Designing a minibinder against avian bis(5'-adenosyl)-triphosphatase

How does a small protein hold a surface that is partly oily, partly charged and partly bare backbone? That is the problem at this site on bis(5'-adenosyl)-triphosphatase from the Neognathae birds, where hydrophobic side chains lie among arginines, a lysine and peptide groups able to form hydrogen bonds.

Here is the target: MRARRRSALQLQLSDWFKHISHIPTQRTTSIMLRFGQNLIKPSVVFLKTELSFALVNRKPVVPGHVLVCPVRPVERFRDLCPEEVADLFRTAQRVGNAVEKHFCATSLTIAIQDGPEAGQTVKHVHVHVLPRRSGDFSRNDDVYKELQDHDKEDSPDKWRTEEEMAAEAAVLKKYFQEN

And here is our starting binder, 66 residues long: MEFKFFKESIKGGYLRKALLVKFKDEDELFKIMQKFVDKYPNEVAYVEVEKLPEGYAIIYAYFIIR

Folding the sequences together gives this model.
């Protein structure tokens, strides 16, 4: 059984906090969500609920291809609790309405690749939301081929820049403002 | 890398642990947080960061309660 004791570090931190309490502070707090193993910059997230979030895609298959994920980095759809499932799909519906409108689409493809045989490579449930337009693929089923290739780690040269992603997220955020 | 927590509490159904870090710029702060997530890949749901004066920040890690 490990005895509880204050370390020298804990004592130094206490003195340091007393010191900084006299410095005027502009304290800002940012939430850093995960997608799989990777932390996501807040600038690419355009909607967050208590249980879910939506982010713009680094390598969209079509314009407006976005992701909706649970906040908890659960690998498999079956391991979500009922409240997470409900919030995930309610959030996906809200996101779908926004991207369909913004990208002048007339339909949506909404898909989850759950498990390795379905093509899952990021071990975090993510709902693909793709706004669809007439003629976006010569064969309608080609969207699923492109979606399968989407999860493969490609050359970084093919990825959108952080600035491009942040700009799209900033525009999409406006569809969820109550003002 | 070893991370030394100075405070623990329950918040929002998570075990919230806090650590103090020093950083020189935003890129270094992001890398520190990423290394933290890499060390606790199955335990941490998300983090928050609160910047303080003089190049310090508090990282709040939200641990999944079994």
């Amino acid at each position: 059984m490990r005895a509880r004791r204050r370390s020298a570090l804990q004592l130094q931190l206490s003195d340091w906090f007393k010191h900084i309490s006299h410095i005027p502070t502009q304290r800002t707090t940012s939430i850093m969500l995960r997608f799989g193993q990777n932390l996501i910059k807040p600038s690419v997230v355009f909607l967050k609920t208590e249980l879910s979030f939506a982010l713009v895609n680094r390598k969209p298959v079509v314009p407006g291809h976005v992701l909706v994920c649970p906040v908890r980095p659960v690998e498999r759809f079956r391991d979500l609790c009922p409240e997470e499932v409900a919030d995930l799909f309610r959030t996906a519906q809200r996101v779908g309405n926004a991207v369909e409108k913004h990208f002048c689409a007339t339909s949506l493809t909404i898909a989850i690749q759950d498990g390795p045989e379905a093509g899952q490579t990021v071990k975090h449930v993510h709902v693909h939301v793709l706004p669809r337009r007439s003629g976006d693929f010569s064969r309608n089923d080609d969207v699923y081929k492109e979606l399968q290739d989407h999860d493969k780690e490609d050359s970084p040269d093919k990825w959108r820049t952080e600035e491009e992603m942040a700009a799209e997220a900033a525009v999409l955020k406006k569809y969820f403002q109550e003002n | 890398m070893e991370f030394k927590f100075f405070k623990e509490s329950i918040k929002g159904g998570y075990l919230r642990k806090a650590l103090l870090v020093k950083f020189k710029d935003e890129d270094e702060l992001f890398k520190i947080m990423q290394k933290f997530v890499d060390k606790y890949p199955n335990e941490v749901a998300y983090v928050e960061v609160e910047k303080l004066p003089e190049g310090y920040a508090i990282i709040y890690a939200y641990f999944i309660i079994r």

The structures we discuss are all computed, so every effect on binding is a prediction rather than a measurement.

At the outset, the binder's third strand pairs with the target strand running from Thr28 to Met32. The binder's helix meets the target loop around Gln37 and Leu39, and its sheet faces the target's helical Leu13, Trp16 and Phe17. Each design makes its changes on the running best, always in the binder.

1. We begin with serine in place of Gln34 and asparagine in place of Glu50. From the helix, Gln34 hydrogen-bonds to the backbone of target Gln37 and Leu39; from the third strand, Glu50 forms a salt bridge with target Arg27. Computed binding goes down sharply, and no reliable pose emerges. The shorter side chains may fail to reach their partners, though we cannot separate their effects.

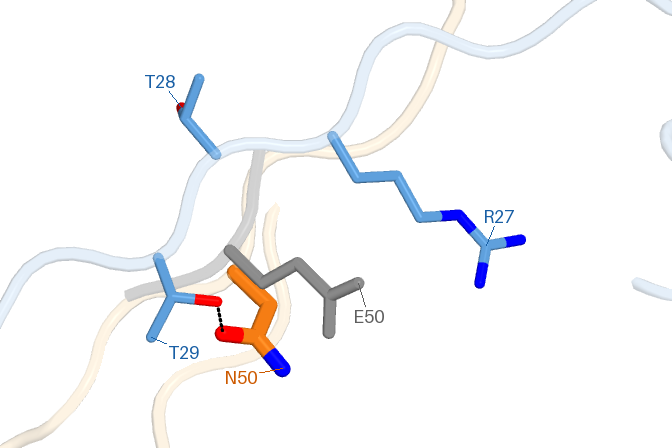
Asparagine in place of Glu50 near target Arg27, Thr28 and Thr29, with the old side chain gray, the new one orange and the target's residues blue. The close-ups each come from a single predicted structure, whose polar contacts are dashed; a bond that most other predictions lack is treated as absent in the text.

2. Next come alanine in place of Val49 and leucine in place of Glu50. Val49 pairs its backbone with target Ser30, beside the glutamate's bridge to target Arg27. Computed binding goes down. The backbone bond survives and Leu50 rests against target Thr29, but the salt bridge disappears, as do contacts from binder Phe6 and Ile58 to target Leu13 and Phe17. Which loss matters, if any, is unclear.

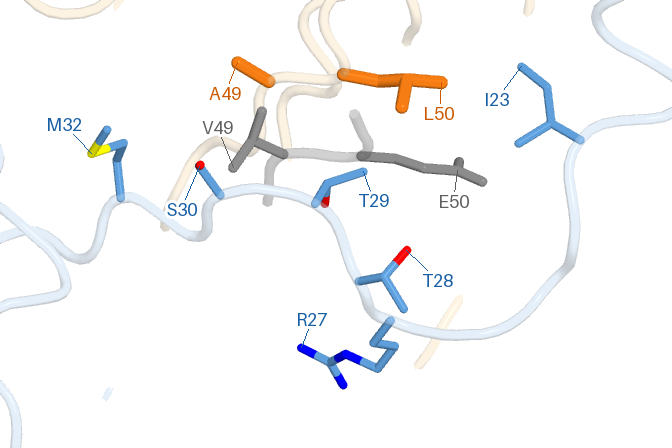
Leucine in place of Glu50 and alanine in place of Val49, with target Arg27, Thr29, Ser30 and Met32.

3. Now take glycine in place of Gln34, phenylalanine in place of Tyr46, leucine in place of Tyr56 and asparagine in place of Ile58. Gln34 bonds to the target loop, and third-strand Tyr46 covers target Ile31, Leu33 and Val71. On the fourth strand, Tyr56 and Ile58 meet target Trp16 and Phe17, respectively. Computed binding goes far down, leaving the binder's placement uncertain. Plausibly, glycine weakens the helix and its hold on the loop, while polar asparagine suits an aromatic neighbor poorly.

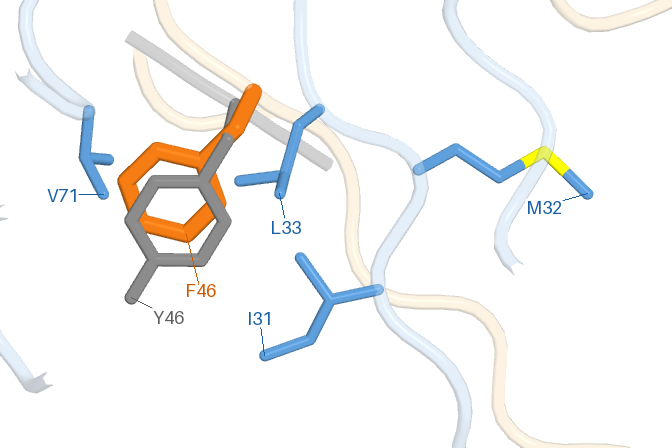
Phenylalanine in place of Tyr46, beside target Ile31, Leu33 and Val71.

4. This design has alanine in place of Met33 and tyrosine in place of Lys51. The helix's Met33 lies against target Met32, while third-strand Lys51 only grazes target Arg27 and Thr28. Computed binding goes up, and this becomes the running best. Tyr51 lies against target Thr28 and pairs with its backbone, Ala33 makes only light contact, and binder Phe30 reaches target Ile40. Longer strand pairing is a likely benefit, but neither change is tested alone.

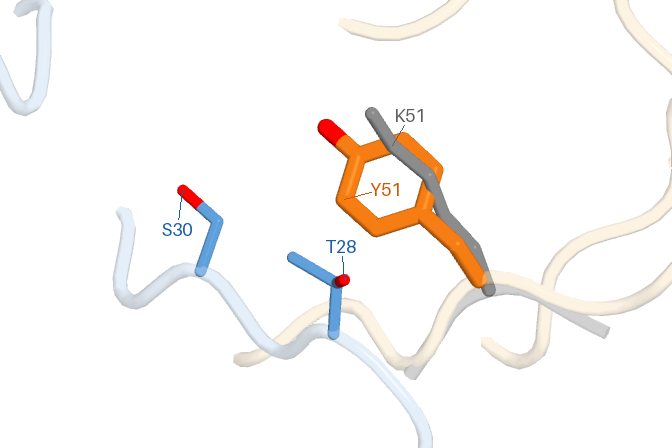
Tyrosine in place of Lys51, beside target Thr28 and Ser30.

5. Consider tyrosine in place of Gln34 and isoleucine in place of Ala45. Gln34 bonds to the target loop's backbone, and Ala45, on the third strand, brushes target Arg34, Val71 and Pro73. Down goes computed binding, by a wide margin. With no dependable pose, we can only suspect that the bulkier residues crowd the interface or that tyrosine cannot reproduce the amide's hydrogen bonds.

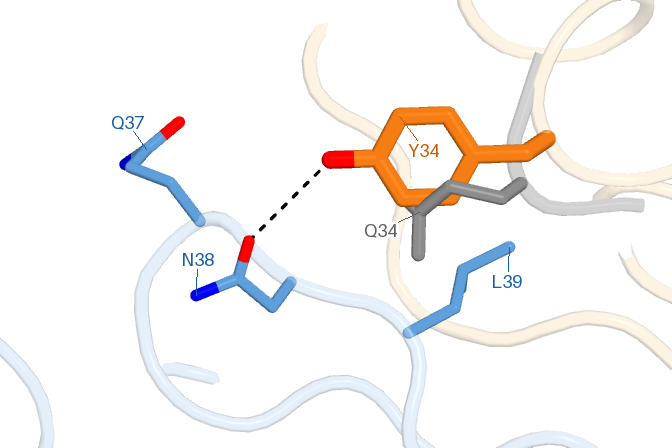
Tyrosine in place of Gln34, near target Gln37, Asn38 and Leu39.

6. Here we have serine in place of Asp27, glycine in place of Ala33, leucine in place of Ala45 and aspartate in place of Glu48. The old residues make light contacts, including target Lys41, Met32, Val71 and Ile31, respectively. Computed binding goes down steeply. Leu45 meets target Arg72, but Ser27 has no lasting partner and Gly33 only skims target Leu39. Glycine may destabilize the helix; the contacts alone do not explain so large a fall.

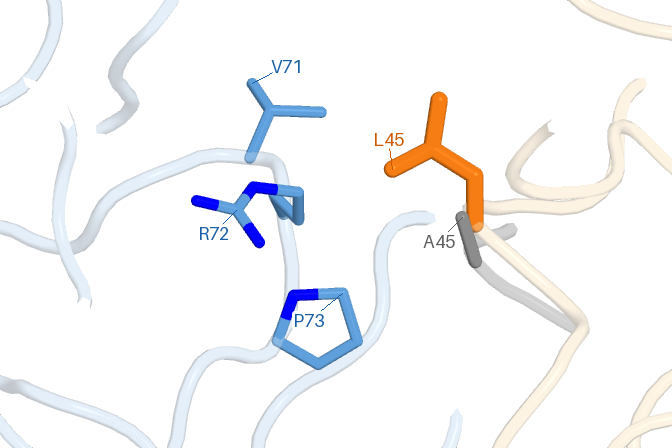
Leucine in place of Ala45, beside target Val71, Arg72 and Pro73.

7. What about proline in place of Leu20 and leucine in place of Ala33? Second-strand Leu20 touches target Trp16 and Phe17, and Ala33 brushes target Met32 and Leu39. Computed binding goes down. Pro20 meets target Leu13 instead, and Leu33 touches target Met32, while binder Phe30 loses target Met32 and Ile40. Proline, lacking a backbone hydrogen donor, probably disturbs the sheet, and leucine may displace Phe30.

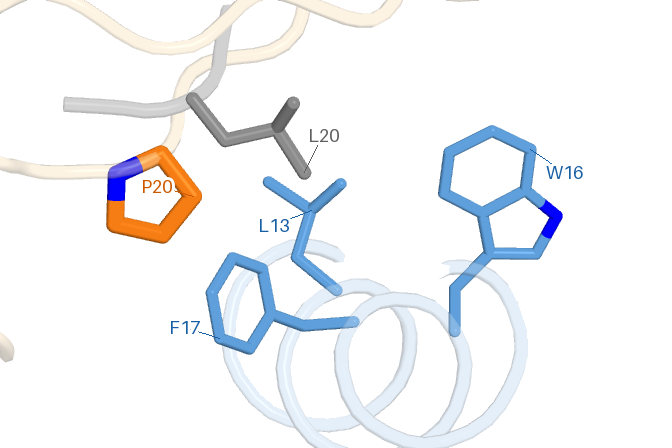
Proline in place of Leu20, facing target Leu13, Trp16 and Phe17.

8. We turn to phenylalanine in place of Tyr46 and leucine in place of Ile65. The tyrosine covers target Ile31, Leu33 and Val71, whereas Ile65, near the binder's end, has no regular partner. Computed binding holds about level, so the running best stands. Phe46 covers the same hydrophobic patch, suggesting that the hydroxyl is dispensable.

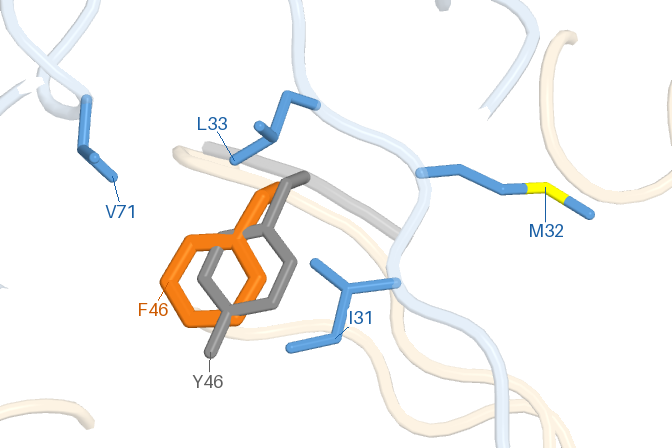
Phenylalanine in place of Tyr46, with target Ile31, Met32, Leu33 and Val71.

9. This design combines aspartate in place of Asn42, phenylalanine in place of Tyr46, alanine in place of Val49 and leucine in place of Ile59. Tyr46 covers its patch, and Val49 pairs with target Ser30 and touches target Met32. Loop residue Asn42 and fourth-strand Ile59 make no consistent contact. Computed binding goes up, and we carry all four changes forward. The patch contacts and backbone bond persist, Leu59 grazes target Met32, and binder Leu29 and Ala33 close against that methionine. Binder Tyr51 also gains target Thr29. Together, the changes may let the binder settle more snugly around the target strand.

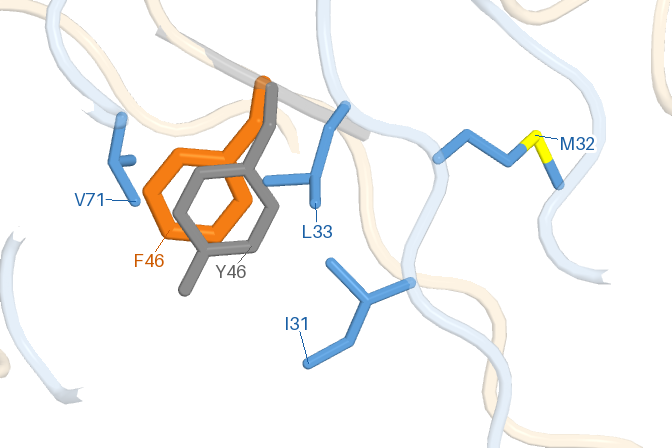
Phenylalanine in place of Tyr46, shown against target Ile31, Leu33 and Val71.

10. Now we see aspartate in place of Lys7 and leucine in place of Glu50. First-strand Lys7 has no stable partner on the target; Glu50 lies against target Arg27 and Thr29. Computed binding is essentially unchanged, and neither change is kept. Leu50 touches target Ile20 and Arg27, so nonpolar contact may compensate for the missing charge.

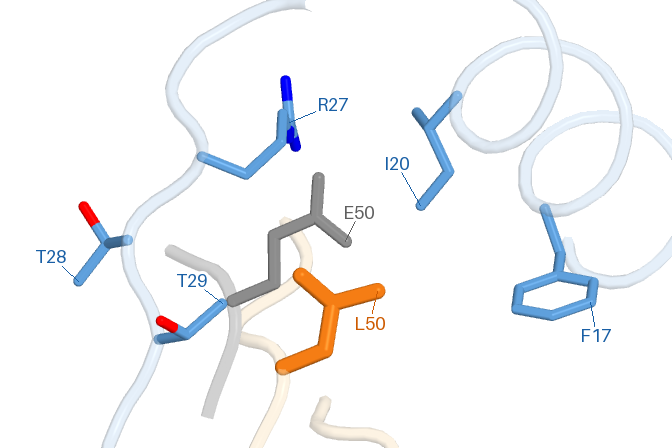
Leucine in place of Glu50, near target Ile20, Arg27 and Thr29.

11. Take leucine in place of Phe30, arginine in place of Gln34, proline in place of Tyr51 and aspartate in place of Pro53. Phe30 contacts target Met32 and Leu39 through Lys41, Gln34 bonds to that loop, Tyr51 pairs with target Thr28, and Pro53 skims target Ile23. Computed binding goes a long way down, with no trustworthy pose. Proline could interrupt strand pairing while the helix changes loosen the hold on the loop.

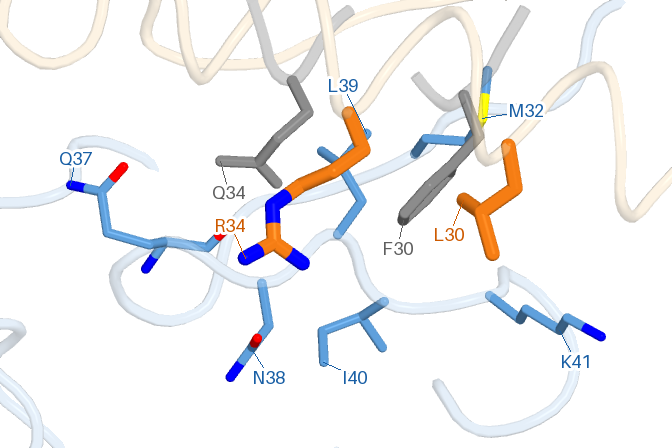
Leucine in place of Phe30 and arginine in place of Gln34, with target Met32 and Gln37 through Lys41.

12. Next is glycine in place of Ala49, with valine in place of Glu54. Ala49 pairs with target Ser30, and Glu54 sits in a loop without lasting target contact. This time computed binding goes down. Gly49 retains the backbone bond, but binder Leu29 loses target Met32 and binder Tyr51 loses target Thr29. Glycine's flexibility may make the strand less well ordered.

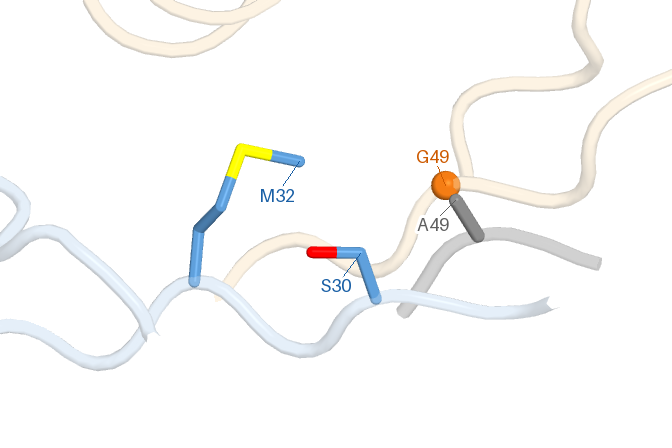
Glycine in place of Ala49, beside target Ser30 and Met32.

13. Here leucine in place of Glu50 comes with glycine in place of Glu54. Only Glu50 engages the target, at its Arg27 and Thr29. Computed binding hardly moves, and the running best stays. Leu50 merely brushes target Ile20, Thr28 and Thr29, while binder Leu20 gains target Leu9 and Leu13. Again, this version of the binder seems not to need a charge at position 50.

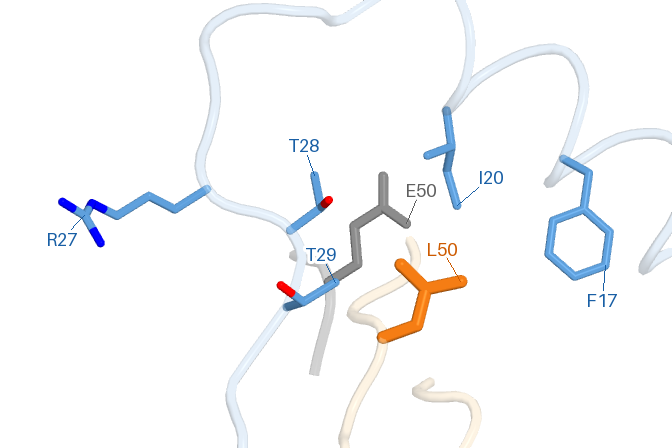
Leucine in place of Glu50, with target Ile20, Arg27, Thr28 and Thr29.

14. Now consider methionine in place of Ala33 and glutamate in place of Pro41. Ala33 touches target Met32, and the loop backbone at Pro41 hydrogen-bonds to target Arg34. Computed binding goes down heavily. Both new residues preserve those contacts, yet binder Leu29 and Phe30 lose target Met32, and Phe30 also loses target Ile40. As with leucine at position 33, bulk may push neighbors away, although removing proline could also slacken the loop.

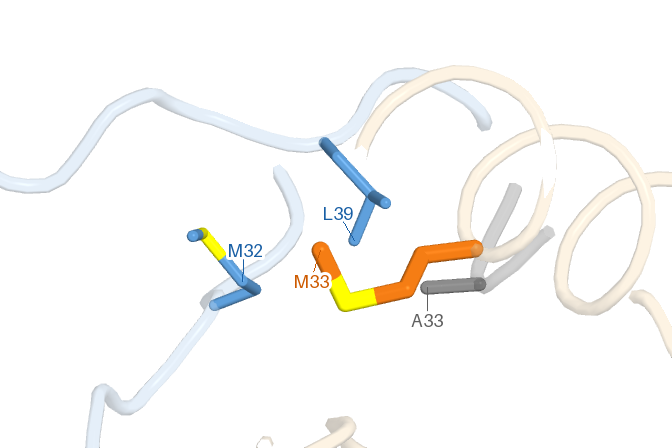
Methionine in place of Ala33, near target Met32 and Leu39.

15. This design puts tryptophan in place of Phe5 and threonine in place of Phe46. Loop residue Phe5 has no regular target partner, while Phe46 spans target Ile31, Leu33 and Val71. Computed binding stays about the same, and we keep neither change. Thr46 retains only target Leu33, which suggests that a ring is not essential, at least alongside Trp5.

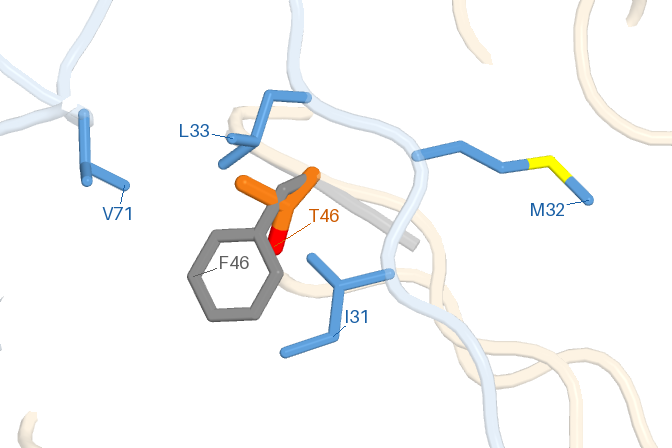
Threonine in place of Phe46, beside target Ile31, Leu33 and Val71.

16. On the third strand we have tyrosine in place of Phe46 and isoleucine in place of Val47. Phe46 covers the same patch; Val47 pairs with target Met32 and touches target Leu39. There is no clear shift in computed binding, so the running best remains. Tyr46 keeps the patch, and Ile47 keeps the backbone bond but loses target Leu39. These similar side chains probably preserve the strand's shape.

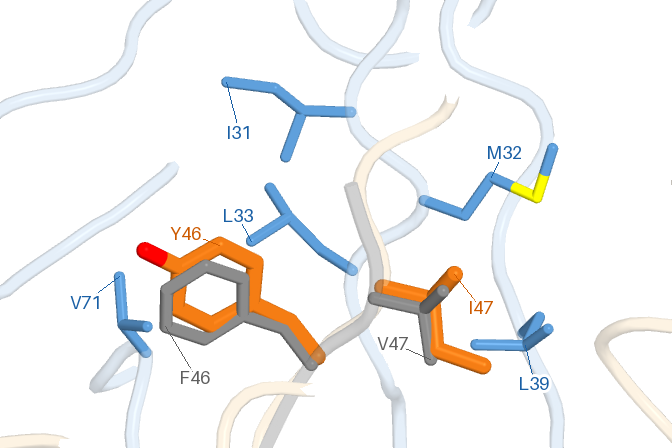
Tyrosine in place of Phe46 and isoleucine in place of Val47, with target Ile31, Met32, Leu33, Leu39 and Val71.

17. Consider aspartate in place of Glu2 and isoleucine in place of Phe36. Neither old residue, one in a loop and one in the helix, consistently touches the target. Computed binding goes up, giving a new running best. The replacements make no lasting contact either. Elsewhere, binder Leu20 gains target Leu13 and binder Val47 gains target Met32, while binder Leu29 and Leu52 lose target Met32 and Ile20. An effect through the binder's own fold is possible, but the contacts do not explain the gain.

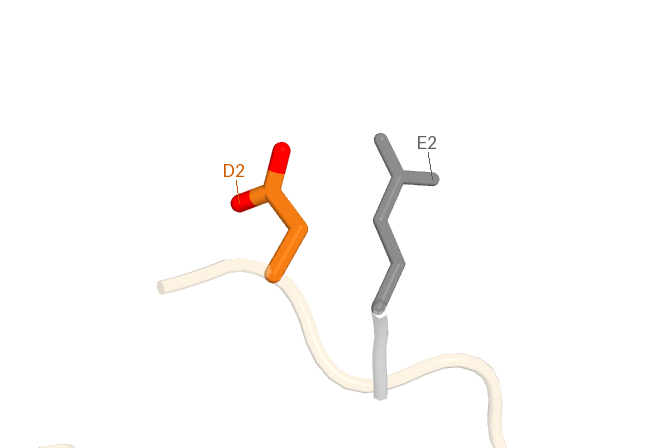
Aspartate in place of Glu2, with the old binder laid onto the new pose and no target residue close enough to draw.

That design is the overall best, with a confidently modeled interface and computed binding far above the start. It carries Ala33 and Tyr51 from design 4, then Asp42, Phe46, Ala49 and Leu59 from design 9, and Asp2 and Ile36 from design 17.

Here is its sequence: MDFKFFKESIKGGYLRKALLVKFKDEDELFKIAQKIVDKYPDEVAFVEAEYLPEGYAILYAYFIIR

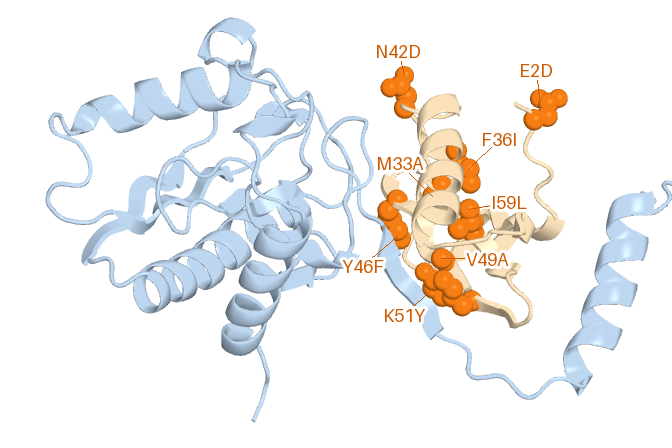
The whole final complex, with the target pale blue, the binder pale orange and the side chains that differ from the start as orange spheres.

So what does this target want? The predictions favor a binder strand whose positions 47, 49 and 51 pair with the backbone of target Met32, Ser30 and Thr28. They accept valine or isoleucine at 47, and the best design has alanine at 49 and tyrosine at 51. On the binder's helix, they favor aromatic Phe30 and small Ala33 around target Met32, and the amide of Gln34 against the backbone of target Gln37 and Leu39. Binder Phe6, Leu20, Leu52 and Tyr56 supply a hydrophobic face for target Leu13, Trp16 and Phe17.

Binder position 46 appears more forgiving, taking tyrosine, phenylalanine or threonine. Binder Asp27 and Glu50 complement target Lys41 and Arg27, though leucine serves about as well at 50 in the later designs. The predictions argue against proline at binder positions 20 and 51, glycine at 33 and 49, and bulk at 33. Above all, they favor keeping Gln34, since every design that replaces it loses a reliable pose. Each of these cautions is an inference from changes made together.